The target is a thiamine-binding protein domain-containing protein from Acidaminobacter.

Target sequence, possibly a single domain of the protein: MSSMGKAAGLVGAQVIFTPVQTSDVEAAVESALKVIHEFPLSIETNAMATLIRGDLETILDMVSALYKAMDSQGVFTLDIRLSNTCGI

Starting nanobody, numbered sequentially rather than by an antibody scheme: QVQLQESGGGLVQAGGSLRLSCAASGNTSGIRVMGWYRQAPGKEREFVAAINDIGRTSYADSVKGRFTISRDNAKNTVYLQMNSLKPEDTAVYYCASNNFDYWGQGTQVTVSS

This is the structural model for those sequences.
Amino acid sequence: MSSMGKAAGLVGAQVIFTPVQTSDVEAAVESALKVIHEFPLSIETNAMATLIRGDLETILDMVSALYKAMDSQGVFTLDIRLSNTCGI
Amino acid sequence: QVQLQESGGGLVQAGGSLRLSCAASGNTSGIRVMGWYRQAPGKEREFVAAINDIGRTSYADSVKGRFTISRDNAKNTVYLQMNSLKPEDTAVYYCASNNFDYWGQGTQVTVSS
Repeated sequence: MSSMGKAAGLVGAQVIFTPVQTSDVEAAVESALKVIHEFPLSIETNAMATLIRGDLETILDMVSALYKAMDSQGVFTLDIRLSNTCGI
Repeated sequence: QVQLQESGGGLVQAGGSLRLSCAASGNTSGIRVMGWYRQAPGKEREFVAAINDIGRTSYADSVKGRFTISRDNAKNTVYLQMNSLKPEDTAVYYCASNNFDYWGQGTQVTVSS
């Protein structure tokens, strides 16, 4: 396993946003994705998660903005996994 | 496949300016984010700046206010305007793109005091 992410200053993140007790799950998820896409990060979204790569501080800024934006809209859980191993 | 080619490096006195360019070619249709990293001798590669396809930017604290990243989407090219250069900015500067699987070969920037 290369240390590419560590050597490049690169961080991987897996973001799982789960709205709770909402009648419009799709709208909540679309709102969350809109916030994530405001940041200059690599973003790949599939059915299970959003996979992100980029600078640590930018990722942390994104997580903060995401939490605040979605906190104003409803109830959710937010799971974040950070890695310095090529974005595992 | 994407190829990245940096240009614009060189020797400059402290307080001076340089503009780096990074042109992307090949299968560029999926490139959403491009950025600059640098590596000084004996140090790990570190983040400098990034820009996405809607023009949002981020910068390392050490370069904020001095460096500006910009992008020409029609040319698939990003630029790094480096002002008020300091000796500690001396490094090889690398361009990187999408998923950070694509890297240029680097361009040397040397800032003499």

The structures and binding effects described here, however reasonable they seem, are computed and have not been measured.

The first design combines Thr57→Val and Ser58→Pro in the binder's CDR2, and it is predicted to bind more weakly than the starting nanobody. Thr57 only grazes target Pro40, and valine makes no lasting contact. Ser58 lies against target Thr58 and forms a hydrogen bond with it, whereas proline touches target Pro40 and Thr58 but has no hydroxyl to supply the bond. Elsewhere, binder Val33 and Tyr37 lose contacts while Ala50 and Arg56 gain some. The missing bond or a stiffened backbone may be responsible, but the two mutations cannot be separated. The starting nanobody remains the baseline, the best design so far.

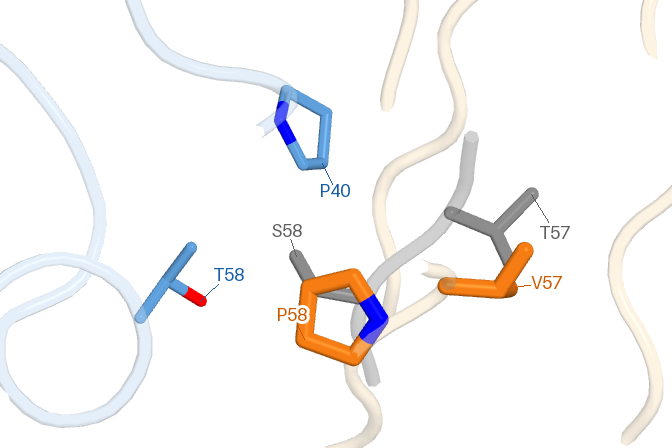
Thr57→Val and Ser58→Pro near target Pro40 and Thr58, with old side chains in gray, new ones in orange and target residues in blue. Dashes in these pictures mark polar contacts in a single prediction; the text goes by what most predictions agree on, which may be fewer bonds.

With Ile54→Leu and Arg56→Asn, also in CDR2, the modelled interface improves. Ile54 hardly reaches target His37 and Glu38, while leucine, which branches farther from the backbone, settles against Glu38. Arg56 forms a salt bridge with that glutamate, and the shorter asparagine replaces it with a hydrogen bond to the glutamate's backbone. In the framework, binder Tyr37 shifts from target Gly9 to Leu10, and Trp103 meets target Met4. A close fit around Glu38 may be worth more than an exposed charge pair, although neither mutation can be credited alone. Both enter the baseline.

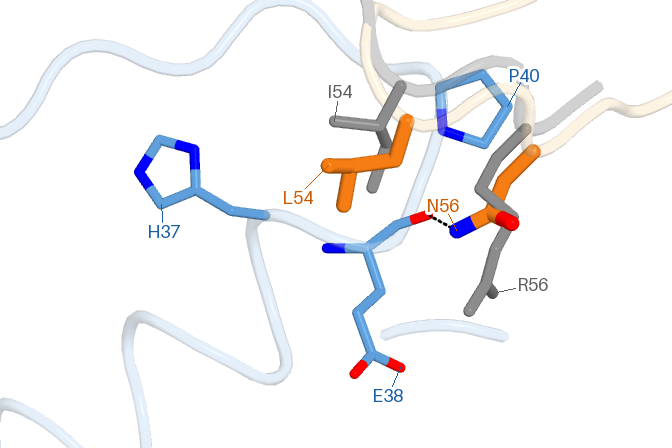
Ile54→Leu and Arg56→Asn beside target His37, Glu38 and Pro40.

Phe100→Tyr, in CDR3, leaves predicted binding essentially unchanged. Either ring rests against target Leu10, Ser42, Arg53 and Gly54, and the added hydroxyl finds no hydrogen-bonding partner on the target. Binder Arg45 loses a backbone hydrogen bond to target Ala7, and Trp103 leaves target Met4, with little net effect. The ring they share appears to do the work, and the baseline keeps phenylalanine.

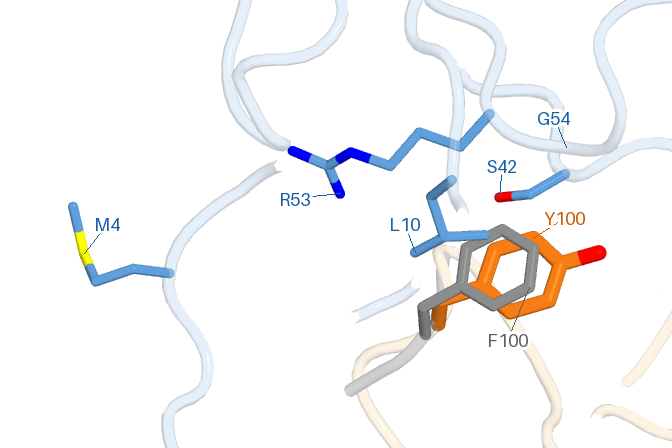
Phe100→Tyr among target Met4, Leu10, Ser42, Arg53 and Gly54.

When Asn52→Leu in CDR2 is paired with Asn99→Thr in CDR3, the modelled interface deteriorates sharply. In the baseline, Asn52 hydrogen-bonds to the backbone of target His37, Glu38 and Phe39 and leans on Pro40. Asn99 bonds to target Ser42 and Arg53 through its backbone and to target Glu44 through its side chain. The variant cannot be placed reliably on the target, so its contacts are unknown. Leucine lacks asparagine's polar amide and threonine has less reach, so either could be at fault. Neither is retained.

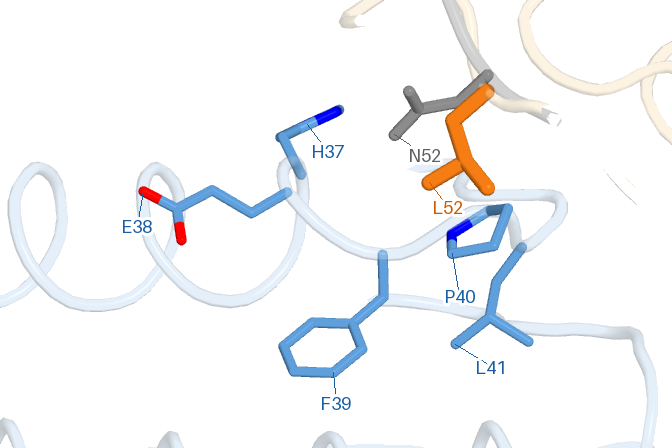
Asn52→Leu, overlaid on the baseline's pose, with target His37, Glu38, Phe39, Pro40 and Leu41.

The design carrying Ser58→Ala is predicted to bind much more weakly. This CDR2 mutation removes the hydroxyl that bonds to target Thr58, and no dependable binding arrangement emerges. The bond may help to fix the nanobody's orientation in this baseline, though that is a large effect to attribute to so small a group. Serine stays.

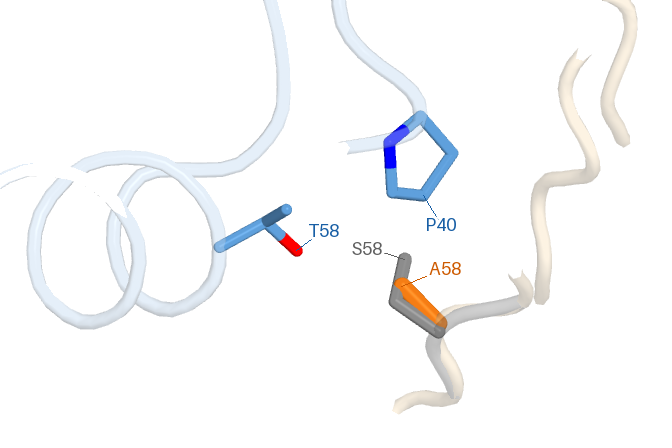
Ser58→Ala, overlaid on the baseline's pose, near target Pro40 and Thr58.

Arg32→Leu in CDR1, together with Asn52→Ser in CDR2, also makes the modelled interface deteriorate severely, leaving the binder's position uncertain. Arg32 only brushes target His37, so it has little direct contact to lose. Serine at position 52 is still polar, but may be too short to reproduce asparagine's bonds to the target backbone from His37 to Phe39. That makes position 52 the likelier cause without excluding an effect of the leucine, and both mutations are discarded.

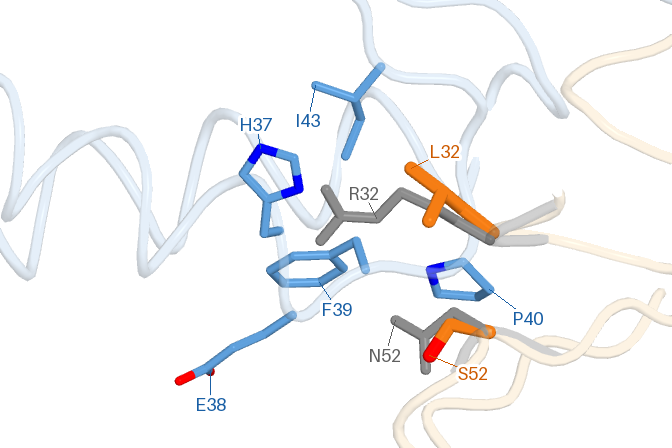
Arg32→Leu and Asn52→Ser, overlaid on the baseline's pose, with target His37, Glu38, Phe39, Pro40 and Ile43.

With Arg32→Tyr alone, the nanobody is predicted to bind more tightly. Where arginine makes only a glancing contact with target His37, tyrosine lies against target Ser42 and hydrogen-bonds to the backbone of Ile43. Its rigid ring probably holds the hydroxyl in a good position to meet this target strand.

The rest of the interface adjusts as well. Binder Asn98 now contacts target Ser42 and bonds to it through its backbone, as Asn99 loses the corresponding bond. Framework Glu44 of the binder gains a salt bridge with target Lys6, while Phe100 leaves target Gly54 and Trp103 leaves target Met4. Tyr32 joins Leu54 and Asn56 in the baseline.

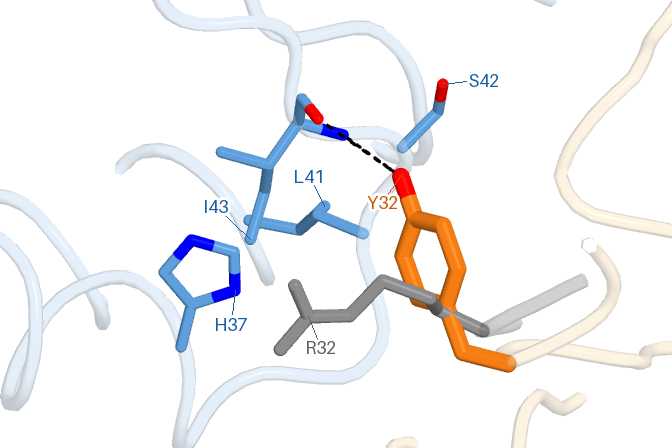
Arg32→Tyr beside target His37, Leu41, Ser42 and Ile43.

Ser58→Ala, repeated on this new baseline, makes no appreciable difference to predicted binding. Alanine loses the hydrogen bond to target Thr58 but stays in contact with it, and binder Arg45 gains a backbone hydrogen bond to target Gly9. The contrast with the earlier alanine design suggests that Tyr32 steadies the complex enough to make the serine's bond dispensable. The cost of a mutation can thus depend on the rest of the binder. With no gain from alanine, the baseline keeps serine.

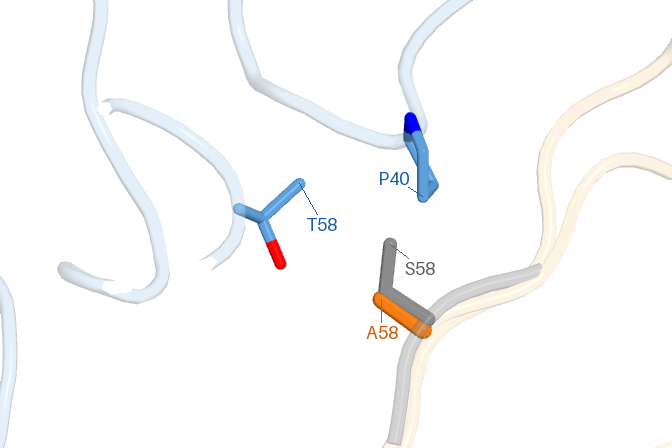
Ser58→Ala near target Pro40 and Thr58.

After Asn98→Leu in CDR3, the modelled interface is about as good as before. Asparagine's contact and backbone hydrogen bond with target Ser42 give way to faint contacts between leucine and target Leu10, Ser42 and Arg53. Binder Tyr32 loses its contact with target Ser42, and Phe100 draws away from target Leu10 and Arg53. Binder Asp101, however, forms a salt bridge with target Arg53, which may offset these losses. The mutation is not carried forward.

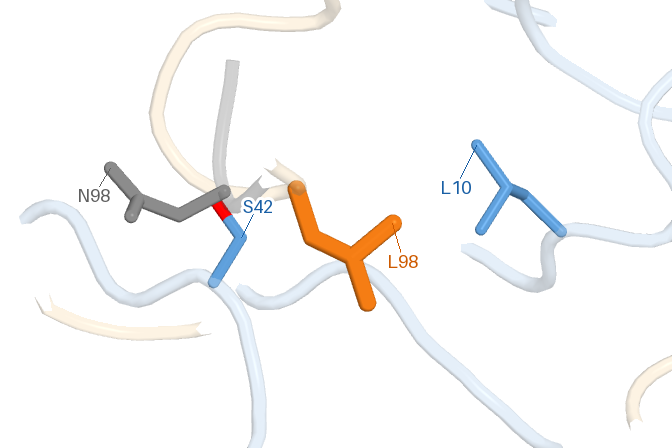
Asn98→Leu next to target Leu10 and Ser42.

Val33→Ile, in CDR1, gives a design that is predicted to bind more weakly. Both side chains sit against target Pro40 and Leu41, so the extra carbon reaches no new partner. Binder Asn98 slips out of close contact with target Ser42, while Phe100 regains target Gly54. Valine may already fill the available space, leaving isoleucine to nudge its neighbours aside, though the contacts alone do not establish this. Valine is kept.

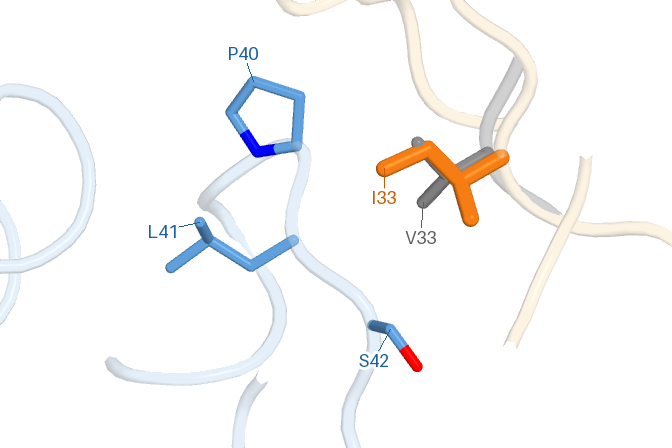
Val33→Ile against target Pro40, Leu41 and Ser42.

Combining Ser58→Ala with Phe100→Tyr causes the modelled interface to deteriorate. Alanine again touches target Thr58 without a hydrogen bond, and tyrosine adds target Ser42 and Gly54 to phenylalanine's contacts with Leu10 and Arg53. Binder Asn98 loses both its bond and its contact with target Ser42, and Tyr37 leaves target Leu10. New bonds from binder Arg45 to target Gly9 and from Asn99 to target Ser42 apparently do not compensate. Each mutation has been neutral alone, but Phe100→Tyr only before Tyr32 was present, so the loss could come from the pairing or from Tyr100 in its new setting. The baseline is unchanged.

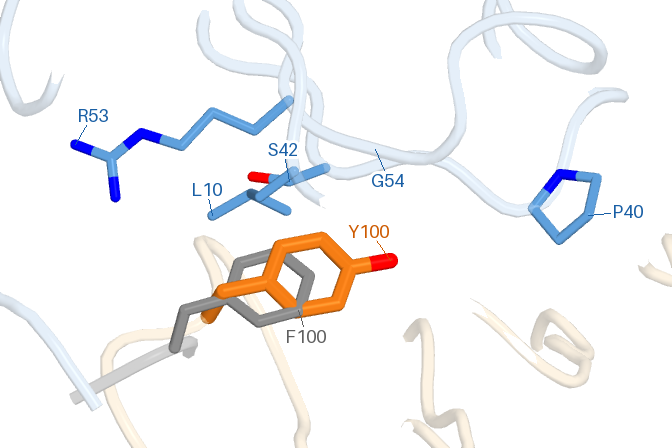
Phe100→Tyr with target Leu10, Pro40, Ser42, Arg53 and Gly54.

A design with Val33→Ile and Phe100→Tyr is likewise predicted to bind more weakly. Isoleucine keeps valine's contacts with target Pro40 and Leu41, and tyrosine again extends to target Ser42 and Gly54. Binder Asn99 gains hydrogen bonds to target Ser42 and Glu44, but Asn98 disengages from Ser42 and Ala50 from target Pro40. Since isoleucine is unfavourable by itself, it could account for the result, and the tyrosine's wider contacts do not rescue it. Neither mutation is adopted.

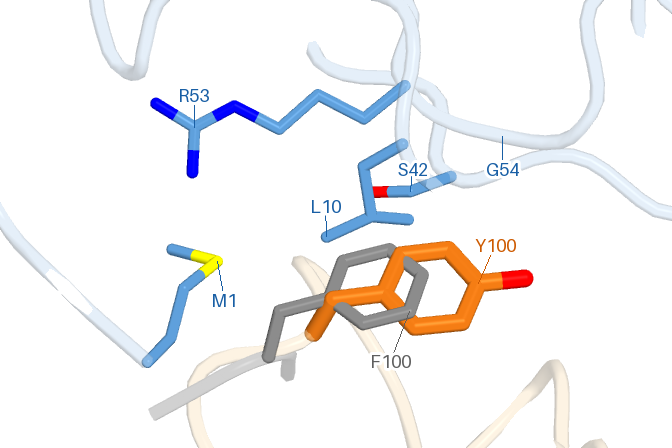
Phe100→Tyr with target Met1, Leu10, Ser42, Arg53 and Gly54.

On introducing Tyr32→Gln in CDR1, the modelled interface deteriorates. Glutamine can form hydrogen bonds, yet it only skims target His37 and Ile43, keeping neither tyrosine's contact with Ser42 nor its bond to the Ile43 backbone. The salt bridge between binder Glu44 and target Lys6 also disappears. A flexible polar side chain seems a poor substitute for a hydroxyl held on a ring, and tyrosine stays.

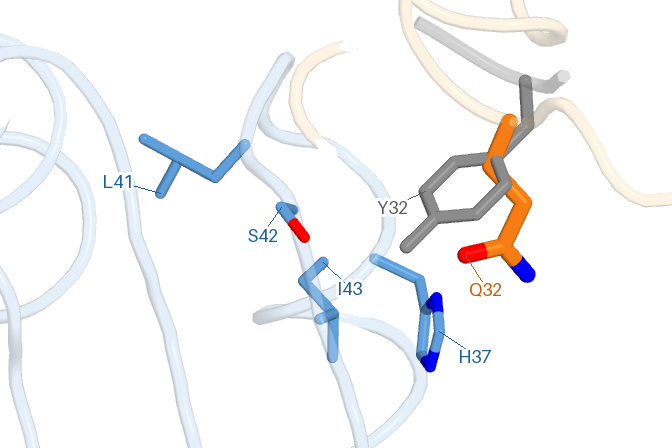
Tyr32→Gln beside target His37, Leu41, Ser42 and Ile43.

Val33→Ile and Ser58→Ala together yield a nanobody predicted to bind more weakly than the baseline. Isoleucine still meets target Pro40 and Leu41, and alanine meets target Thr58 without serine's bond. Binder Asn98 loses contact with target Ser42 and Phe100 gains target Gly54, just as with Val33→Ile alone. Because alanine by itself is neutral on this baseline, isoleucine is the more probable cause. The pair is set aside.

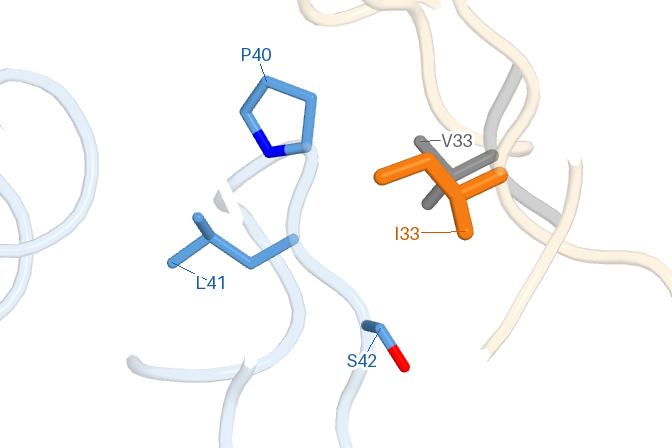
Val33→Ile next to target Pro40, Leu41 and Ser42.

With Tyr32→Phe, the modelled interface deteriorates. The mutation removes only the hydroxyl, and the remaining ring rests on target Ile43, with no bond to its backbone and no contact with Ser42. Binder Asn98 also loses its backbone bond to target Ser42, while Asn99 gains a side-chain bond there. This is the most direct evidence that the hydroxyl contributes to tyrosine's advantage, and the baseline retains it.

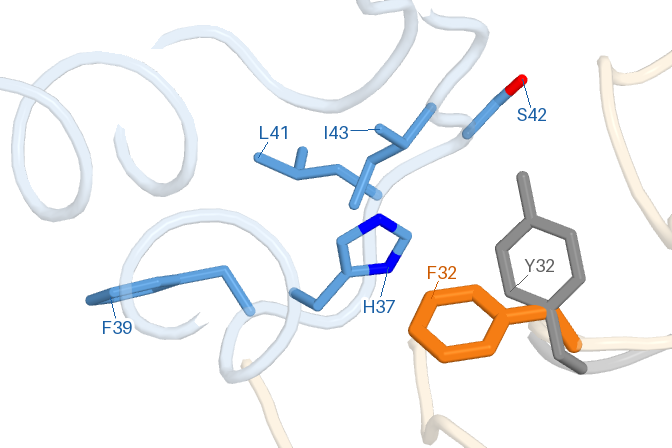
Tyr32→Phe with target His37, Phe39, Leu41, Ser42 and Ile43.

The Tyr32→Thr design is predicted to bind more weakly too. Threonine has a hydroxyl, but on a much shorter side chain, and it makes no persistent contact with the target. Binder Val33 and Asn99 engage target Ser42 as Asn98 withdraws from it. Taken with the other substitutions, this suggests that position 32 needs both the hydroxyl and the ring that carries it out to the target strand. Threonine is not kept.

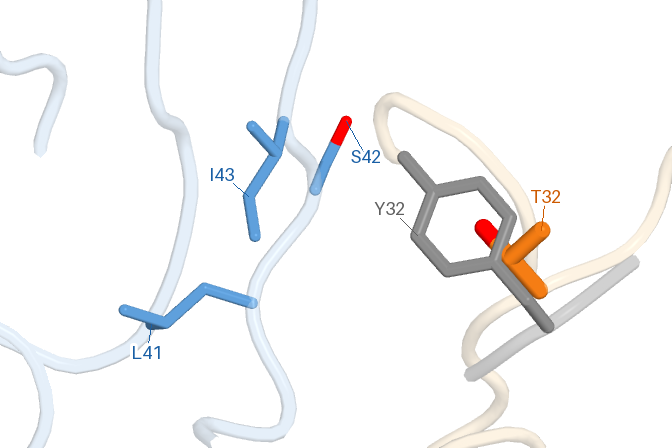
Tyr32→Thr near target Leu41, Ser42 and Ile43.

Ile51→Val, in CDR2, leaves the modelled interface much as it is. Both residues have only marginal contact with target Pro40, and nothing changes elsewhere. The carbon that is removed appears to play little part in recognition, and isoleucine remains in the baseline.

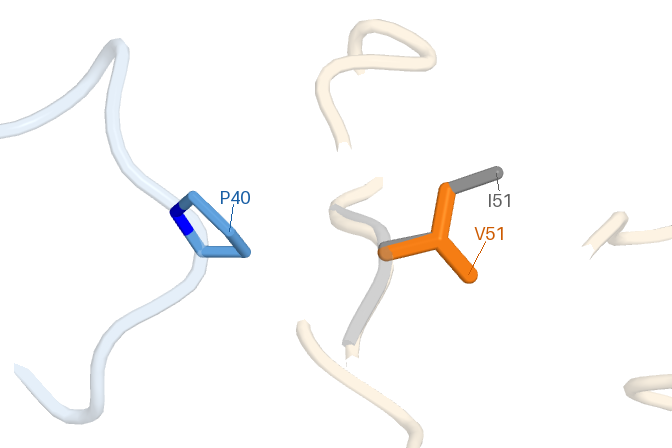
Ile51→Val near target Pro40.

With Asn52→Leu on its own, the binder is predicted to bind far more weakly. In this baseline, Asn52 bonds to the backbone of target Glu38 and lies against Pro40, whereas the leucine variant has no trustworthy placement on the target. Leucine is similar in size but cannot donate a hydrogen bond from its side chain, so it would probably leave the target's backbone without a partner. The mutation is rejected, and it supports the suspicion that losing Asn52 drives the earlier paired results at this position.

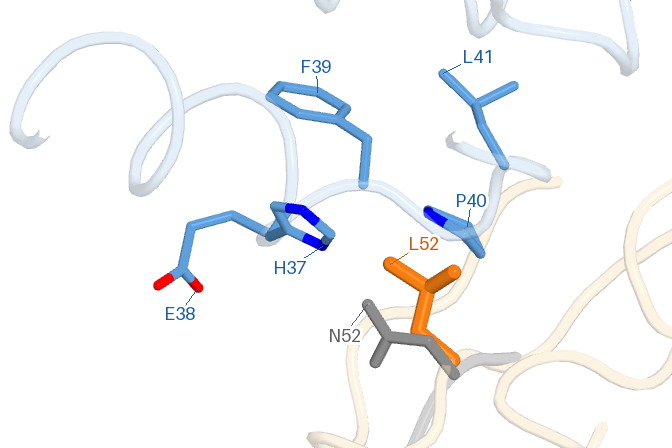
Asn52→Leu, overlaid on the baseline's pose, beside target His37, Glu38, Phe39, Pro40 and Leu41.

The best design overall carries Arg32→Tyr, Ile54→Leu and Arg56→Asn. It is predicted to bind much more tightly than the starting nanobody, although confidence in its modelled interface is only moderate.

Final sequence: QVQLQESGGGLVQAGGSLRLSCAASGNTSGIYVMGWYRQAPGKEREFVAAINDLGNTSYADSVKGRFTISRDNAKNTVYLQMNSLKPEDTAVYYCASNNFDYWGQGTQVTVSS

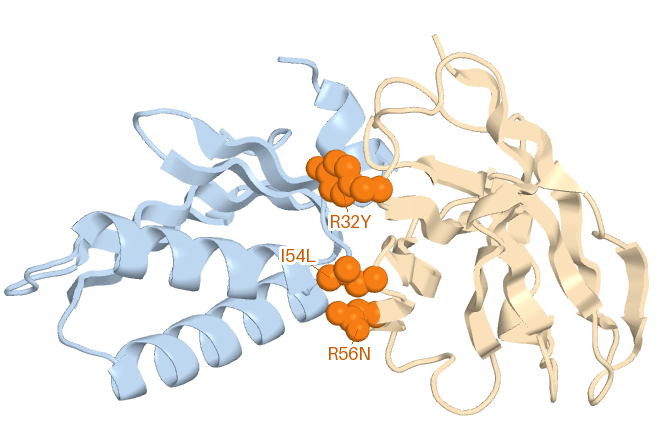
The final complex, with the target in pale blue, the binder in pale orange and the side chains that differ from the start as orange spheres.

On this target, the predictions favour a binder that follows the loop and strand from Glu38 to Ile43 and hydrogen-bonds to their backbone. They point most clearly to asparagine at binder position 52, bonding to target Glu38, and tyrosine at position 32, bonding to target Ile43. Valine at position 33 suits target Pro40 and Leu41. Leu54 and Asn56 are favoured as a pair around target Glu38, where a salt bridge is not required.

Farther out, the binder's aromatic Phe100 covers target Leu10 and Arg53, and its small polar Ser58 meets target Thr58. The framework adds contacts with target Lys6 to Leu10 and with Asp55, though their importance is untested. Positions 51 and 98 tolerate the substitutions tried, and position 58 accepts alanine only in some backgrounds. The predictions argue against replacing Asn52, enlarging Val33 to isoleucine, giving up either the ring or the hydroxyl of Tyr32, and assuming that mutations neutral in one design will stay neutral in another.